Researcher: A tryptophan sits beside a phenylalanine on a helix of our target, the bacterial hydrogenase maturation factor HypA, and a nanobody design covers the pair.

The target sequence: MHELSLAQEIAHLVLNVAAQKGAKSVLRIELEIGELSFLSLEQVKFWLKACLEGTIASKAEVILLTVKPVVRCDSCGYEGDIQVEETEVLHFILPVLLCPGCGSDRVEVVQGRDCILRRIEVEV

The starting nanobody: QVQLQESGGGLVQAGGSLRLSCAASGTLPSRNVMGWYRQAPGKEREFVATILRGGDTDYADSVKGRFTISRDNAKNTVYLQMNSLKPEDTAVYYCAVIDIAGYPGYPNEEYWGQGTQVTVSS

Predicted complex (target, then binder):
Amino acid sequence: MHELSLAQEIAHLVLNVAAQKGAKSVLRIELEIGELSFLSLEQVKFWLKACLEGTIASKAEVILLTVKPVVRCDSCGYEGDIQVEETEVLHFILPVLLCPGCGSDRVEVVQGRDCILRRIEVEV
Amino acid sequence: QVQLQESGGGLVQAGGSLRLSCAASGTLPSRNVMGWYRQAPGKEREFVATILRGGDTDYADSVKGRFTISRDNAKNTVYLQMNSLKPEDTAVYYCAVIDIAGYPGYPNEEYWGQGTQVTVSS
Repeated sequence: MHELSLAQEIAHLVLNVAAQKGAKSVLRIELEIGELSFLSLEQVKFWLKACLEGTIASKAEVILLTVKPVVRCDSCGYEGDIQVEETEVLHFILPVLLCPGCGSDRVEVVQGRDCILRRIEVEV
Repeated sequence: QVQLQESGGGLVQAGGSLRLSCAASGTLPSRNVMGWYRQAPGKEREFVATILRGGDTDYADSVKGRFTISRDNAKNTVYLQMNSLKPEDTAVYYCAVIDIAGYPGYPNEEYWGQGTQVTVSS
């Protein structure tokens, strides 16, 4: 389960940061979830709560924000948004990212692929 | 080691209801998630519902509003109340317990029951 493994990494990071800050509790956890990760937001939230049960972060408010992909084209220098078409065909094959400016497949994803712990709020 | 035994499956007409139960024996880890999954013939096993020790739940979209998961922590038992059943709900239903590892990178342990058949006739 991809969401569980990710949630375990996030929970570990949250608790380590909270401990370094001397926190008595964690009040809020903010995550950015890239659209190109294809993660279920509901499952990520569920599994994160499961990993944090019984800890100083068990009652934290979990905020999940989706992040649209931004790419940089190595061929023409485009940097910006990209649309990923999801059709029945694409469900059988991983999406190929093409530059909207020149059509090159030499694009680098700058944001929108990863899940990132953005910040936590703690009570000291 | 955890052993799981499902019960409550059977044949029911569309629009009907069934309640599945799954008792866990052995020592459950303190950080466990209980749930239900199903597998129709020729299809991959799919998520139905999960529940935390604290009572938080998650549901597949296809069953939201019709199915309700619950658990009795004193009996280590998870239930699935299935209402408004459709022929599409026909499947073998599996109980699962997921033992969440205390360290990232360590494998989580999954325990599965043998399954109980649910058949919904039109």

Modeller: Those are target W47 and F46. Numbering runs sequentially along each chain, not by an antibody scheme. All structures and binding changes here are computed, and none is confirmed by measurement. Each mutant is compared with the template, the best design so far.

Researcher: Any binding penalty from T57Y/P104Q/E110N?

Modeller: Yes, a large predicted penalty. In the template, CDR3's P104 rests against target E9 and H12, while T57 and E110 only graze the target. The mutant has no reliable pose, and no single substitution can be blamed.

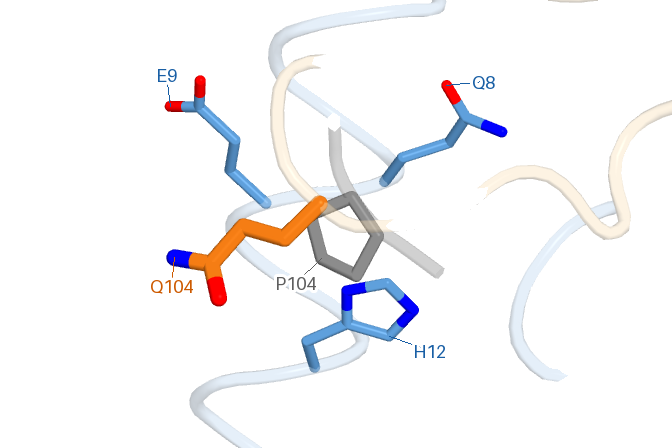
P104Q beside target Q8, E9 and H12, with the old side chain gray, the new one orange and target residues blue. Here and below, any dashes link polar atoms that lie close in one sampled model; the discussion ignores those that don't recur across predictions.

Researcher: Is V33I/R53I/G54S an upgrade?

Modeller: No, a steep predicted downgrade. CDR1's V33 lies against target F46 and W47. In CDR2, G54 makes a backbone hydrogen bond to target E53, which R53 merely brushes. Either spot could be disturbed, but the mutant cannot be placed with confidence.

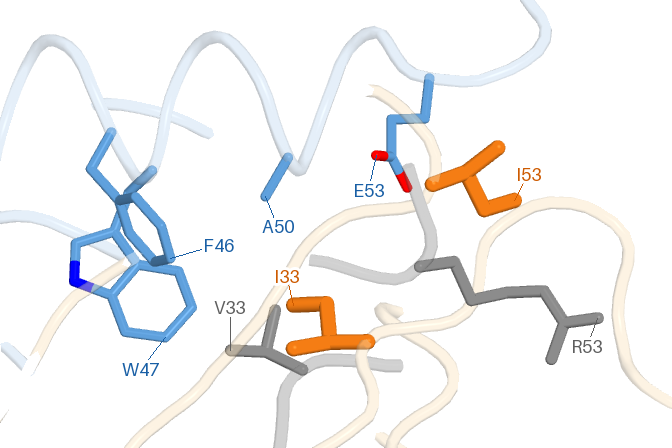
V33I and R53I with target F46, W47, A50 and E53.

Researcher: Should I expect L52K/D56N/T57I to boost binding?

Modeller: No, expect a sharp decline. CDR2's L52 covers target F46, K49 and A50, and D56 forms a salt bridge with that lysine. Adding positive charge near K49 while removing its partner may hurt, though there is no dependable pose to check.

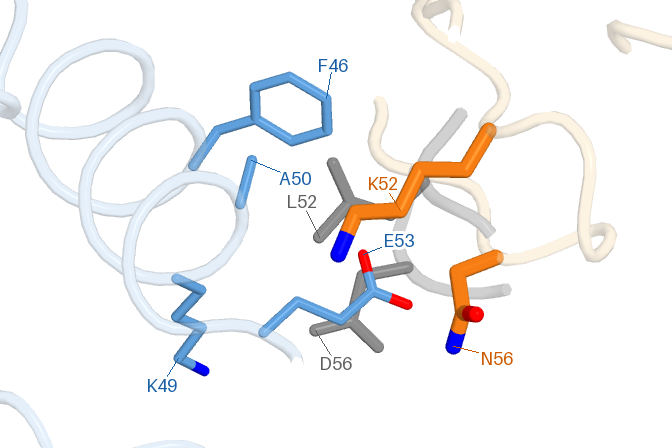
L52K and D56N with target F46, K49, A50 and E53.

Researcher: What's the verdict on N108D?

Modeller: Unfavourable, with weaker predicted binding. CDR3's N108 leans on target L4 and hydrogen-bonds to Q8. Aspartate keeps the shape but may put an unwelcome charge beside the leucine. Its own contacts are uncertain.

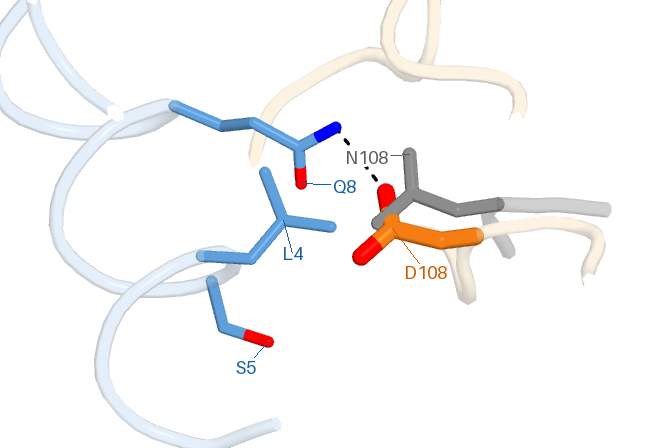
N108D with target L4, S5 and Q8.

Researcher: Would N108Q tighten or loosen the grip on the target?

Modeller: Loosen it, by prediction. Glutamine keeps both interactions and binder Y103 gains target H12, but binder I100 loses target Q8. Perhaps the longer amide displaces its neighbours.

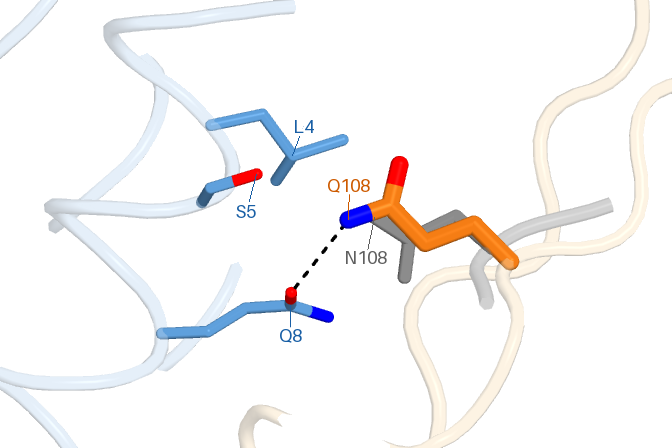
N108Q with target L4, S5 and Q8.

Researcher: Is the I98W mutant worth pursuing for binding?

Modeller: Yes, it is predicted to bind better and becomes the template. CDR3's I98 touches target M1 and W47, while tryptophan keeps only W47, plausibly offering it a broader, aromatic surface. Binder R31 gains hydrogen bonds to the backbone of target A50 and E53, and binder D58 gains one to Q43. Binder K64 loses its salt bridge with target E42.

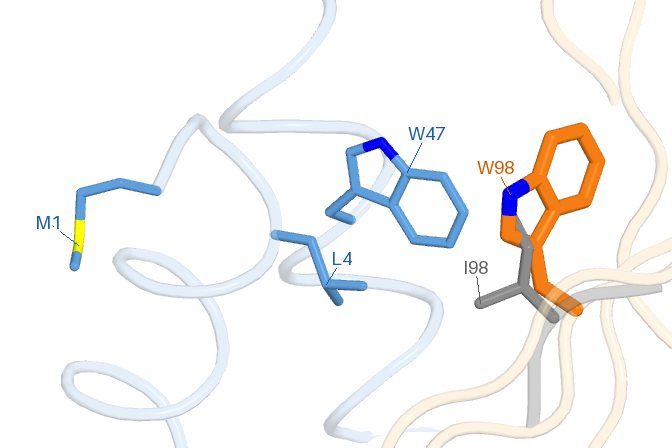
I98W with target M1, L4 and W47.

Researcher: Any binding penalty from V33F?

Modeller: Yes, a penalty is predicted. Valine touches both target aromatics, but phenylalanine reaches only W47, and binder R31 loses both hydrogen bonds. The ring is probably too bulky here.

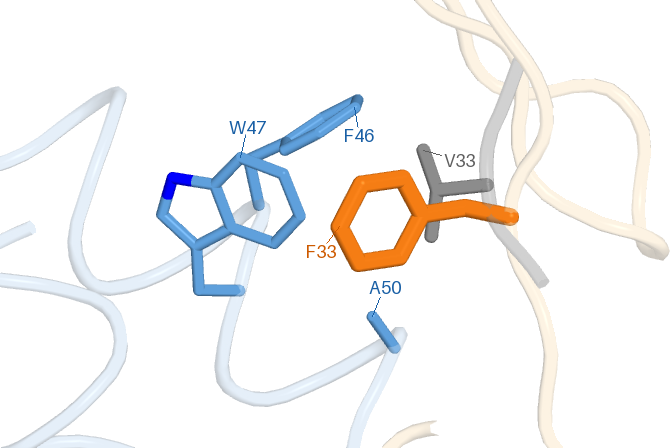
V33F with target F46, W47 and A50.

Researcher: Is P104T an upgrade?

Modeller: No, a large computed downgrade. The template's proline sits against target Q8, E9 and H12. Threonine holds no lasting contact, and binder A101 loses its backbone hydrogen bond to Q8, suggesting that this stretch of CDR3 lifts away.

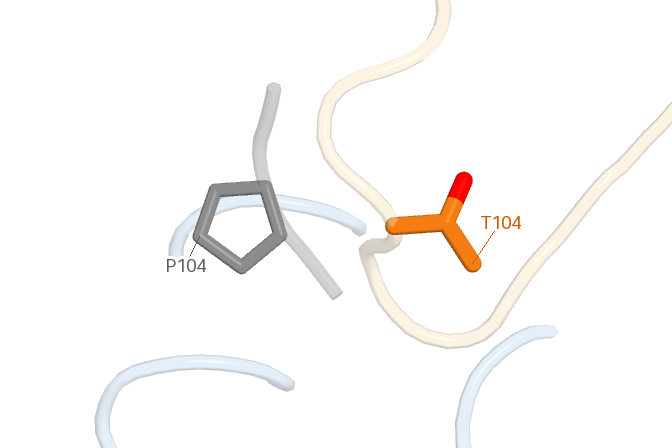
P104T, with the old binder laid onto the new pose and no target residue near enough to draw.

Researcher: Should I expect G102D to boost binding?

Modeller: No, expect a decline. CDR3's G102 skims target Q8, A11, H12 and C51. Aspartate finds no steady partner, binder R31's hydrogen bonds go, and P104 loses target Q8. There may be little room for a side chain.

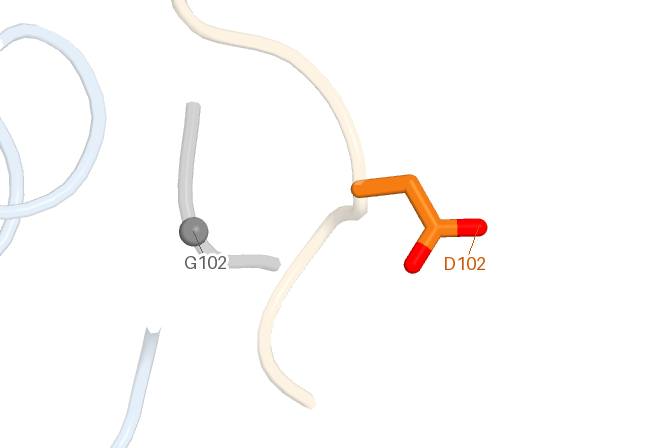
G102D, with the old binder laid onto the new pose and no target residue near enough to draw.

Researcher: What's the verdict on D58Q/W98R/I100V?

Modeller: Neutral. Predicted binding is about the same, so the template stays. Q58 removes a negative charge near target E42 but loses the hydrogen bond to Q43. R98 still lies on target W47, and V100 gives up target L4 and W47 while keeping A50 and adding C51. Gains and losses may cancel.

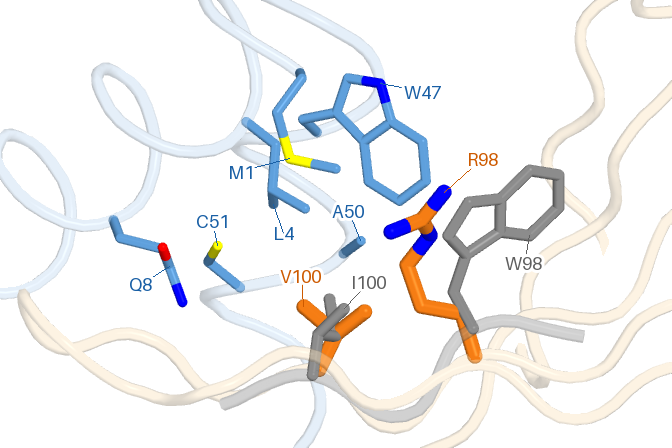
I100V and W98R with target M1, L4, Q8, W47, A50 and C51.

Researcher: Would R53N tighten or loosen the grip?

Modeller: It is expected to loosen it. Both side chains only brush target E53, so local contacts don't explain this. Elsewhere, binder L52 loses target K49, and binder D58 its hydrogen bond to Q43.

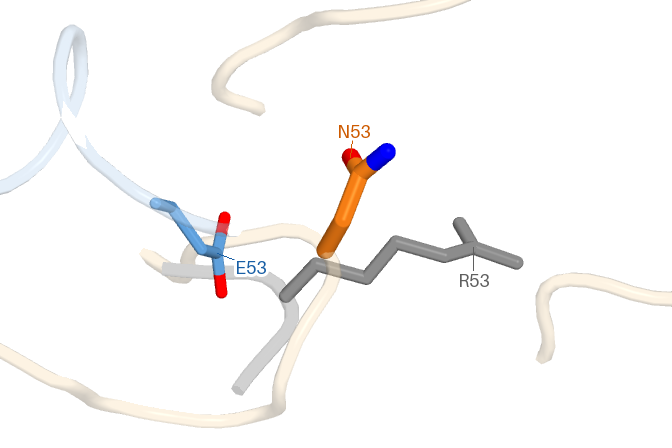
R53N with target E53.

Researcher: Is R53K/D56P/P104N worth pursuing for binding?

Modeller: No, its modelled binding is far worse. R53 and D56 hardly touch the target in this template, while P104 is well seated. That makes P104N a suspect, but the substitutions come together and yield no trustworthy pose.

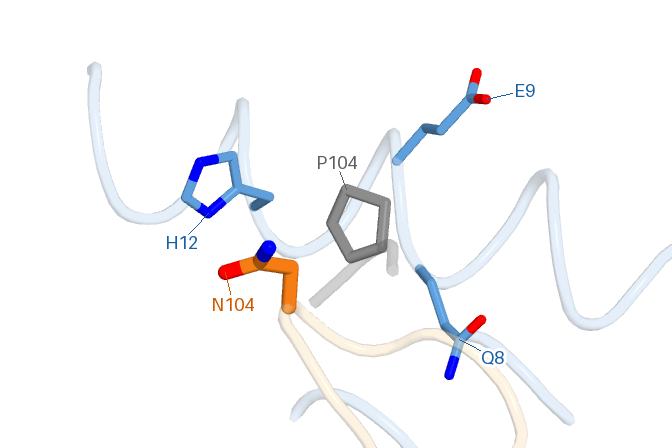
P104N with target Q8, E9 and H12, the mutant laid onto the earlier design's pose.

Researcher: Any binding penalty from D58L?

Modeller: None; it's a predicted bonus, and the new template. CDR2's D58 touches target F46 and hydrogen-bonds to Q43, but sits near the like charge of E42. Leucine nestles against all three, presumably relieving repulsion while adding nonpolar contact. Salt bridges return from binder D56 to target K49 and from binder K64 to E42.

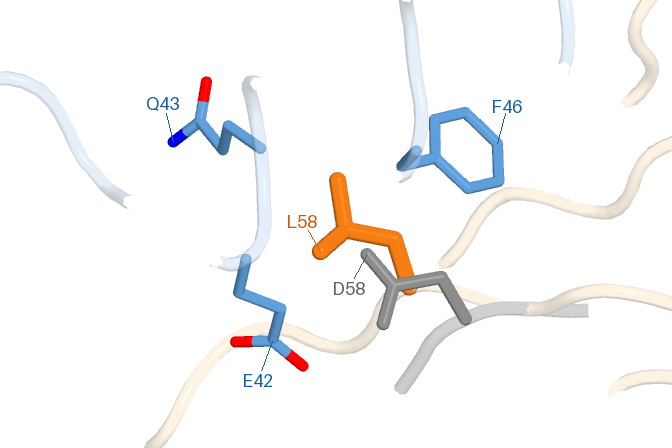
D58L with target E42, Q43 and F46.

Researcher: Is Y103G an upgrade?

Modeller: No, a predicted downgrade. The CDR3 tyrosine rests on target H12, whereas glycine just grazes Q8. Binder I100, A101 and N108 also lose interactions with target W47, Q8 and L4, respectively, so the loop may become too flexible.

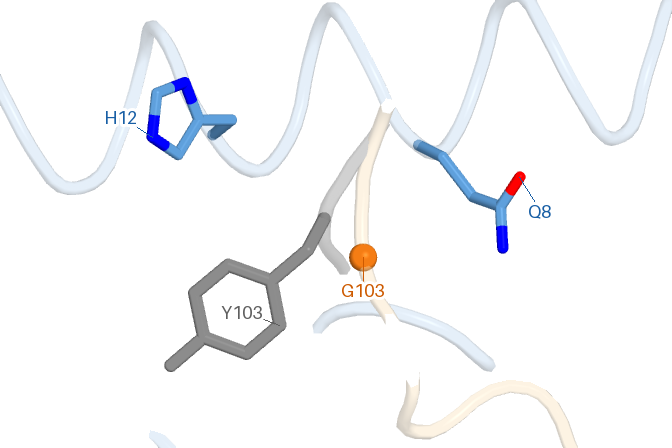
Y103G with target Q8 and H12.

Researcher: Should I expect G102S to boost binding?

Modeller: No, expect a decline. Serine meets target C51 more fully than glycine does, but binder N108 loses target L4. As with aspartate, the loop seems to prefer glycine's small size or backbone freedom.

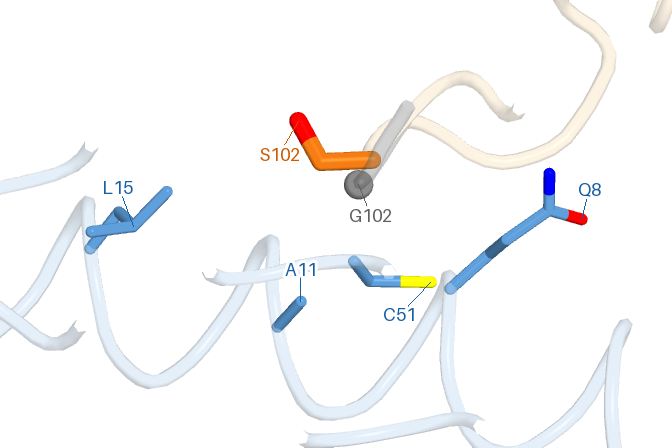
G102S with target Q8, A11, L15 and C51.

Researcher: What's the verdict on P29R/S30R/L52A?

Modeller: Favourable: predicted binding improves, and all three enter the template. In CDR1, position 29 still has no stable contact, and R30 now skims target G54. Binder A52 keeps target F46 but gives up K49, A50 and E53. Meanwhile, binder R31 settles against target C51 and E53, and binder D56 against F46. Alanine might make room for them, but no substitution can be credited alone.

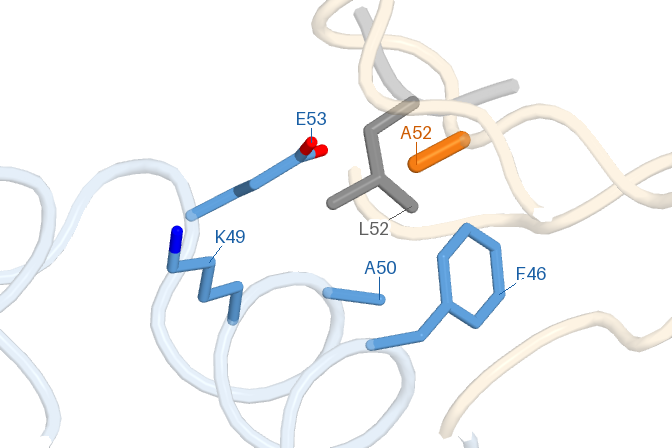
L52A with target F46, K49, A50 and E53.

Researcher: Would P104L tighten or loosen the grip?

Modeller: Neither, by prediction. Proline now rests only on target H12, and leucine does likewise. Set beside threonine's result on an earlier template, this suggests that nonpolar contact matters more than the proline ring.

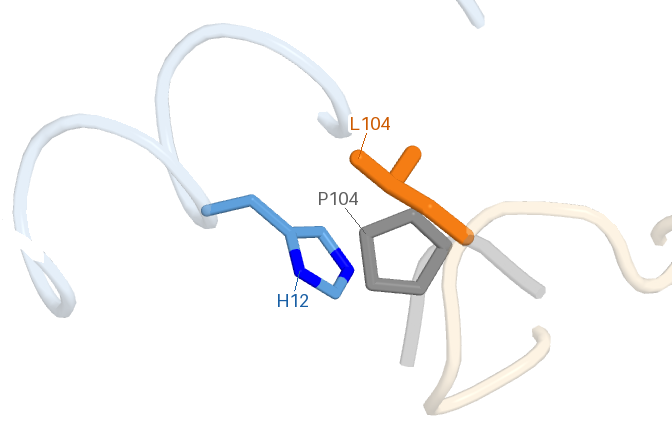
P104L with target H12.

Researcher: Is the R31L mutant worth pursuing?

Modeller: Not for binding; the prediction is essentially unchanged, and the template stays. Leucine keeps contact with target E53 but lacks arginine's hydrogen bond to its backbone and the contact with C51, so those seem dispensable.

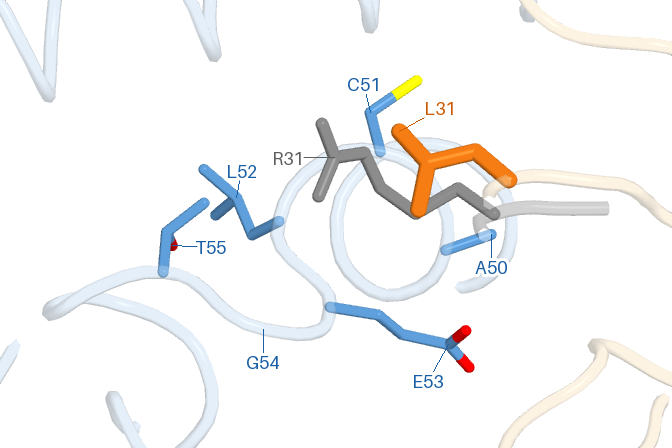
R31L with target A50, C51, L52, E53, G54 and T55.

Researcher: Which design comes out best?

Modeller: The one carrying P29R/S30R/L52A/D58L/I98W. It is predicted to bind far better than the start, with a confidently modelled interface.

Its sequence: QVQLQESGGGLVQAGGSLRLSCAASGTLRRRNVMGWYRQAPGKEREFVATIARGGDTLYADSVKGRFTISRDNAKNTVYLQMNSLKPEDTAVYYCAVWDIAGYPGYPNEEYWGQGTQVTVSS

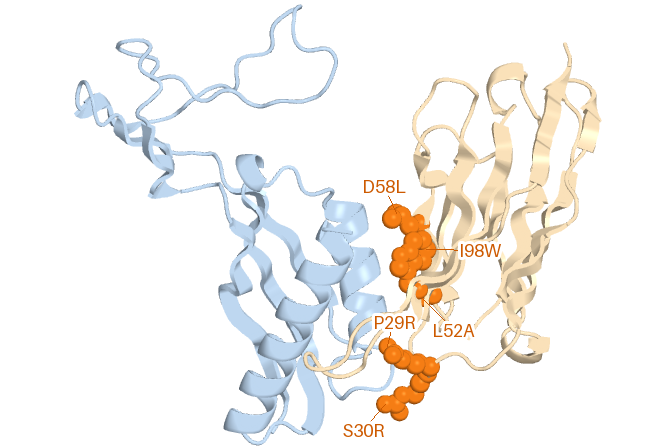
The whole final complex, with the target pale blue, the binder pale orange and side chains that differ from the start as orange spheres.

Researcher: So what does this target want from a binder?

Modeller: The predictions favor largely nonpolar cover over target F46 and W47: compact valine at binder 33, leucine at 58 near acidic target E42, and tryptophan at 98, with binder T50, A52, D56 and I100 alongside. Against target L4, Q8 and H12, they favor a CDR3 with glycine at 102, tyrosine at 103, proline or leucine at 104 and asparagine at 108. Binder 31 accepts arginine or leucine, while 53 prefers arginine to asparagine. They argue against a bulky ring at 33, aspartate at 58 or 108, a side chain at 102, glycine at 103 and a polar residue such as threonine at 104.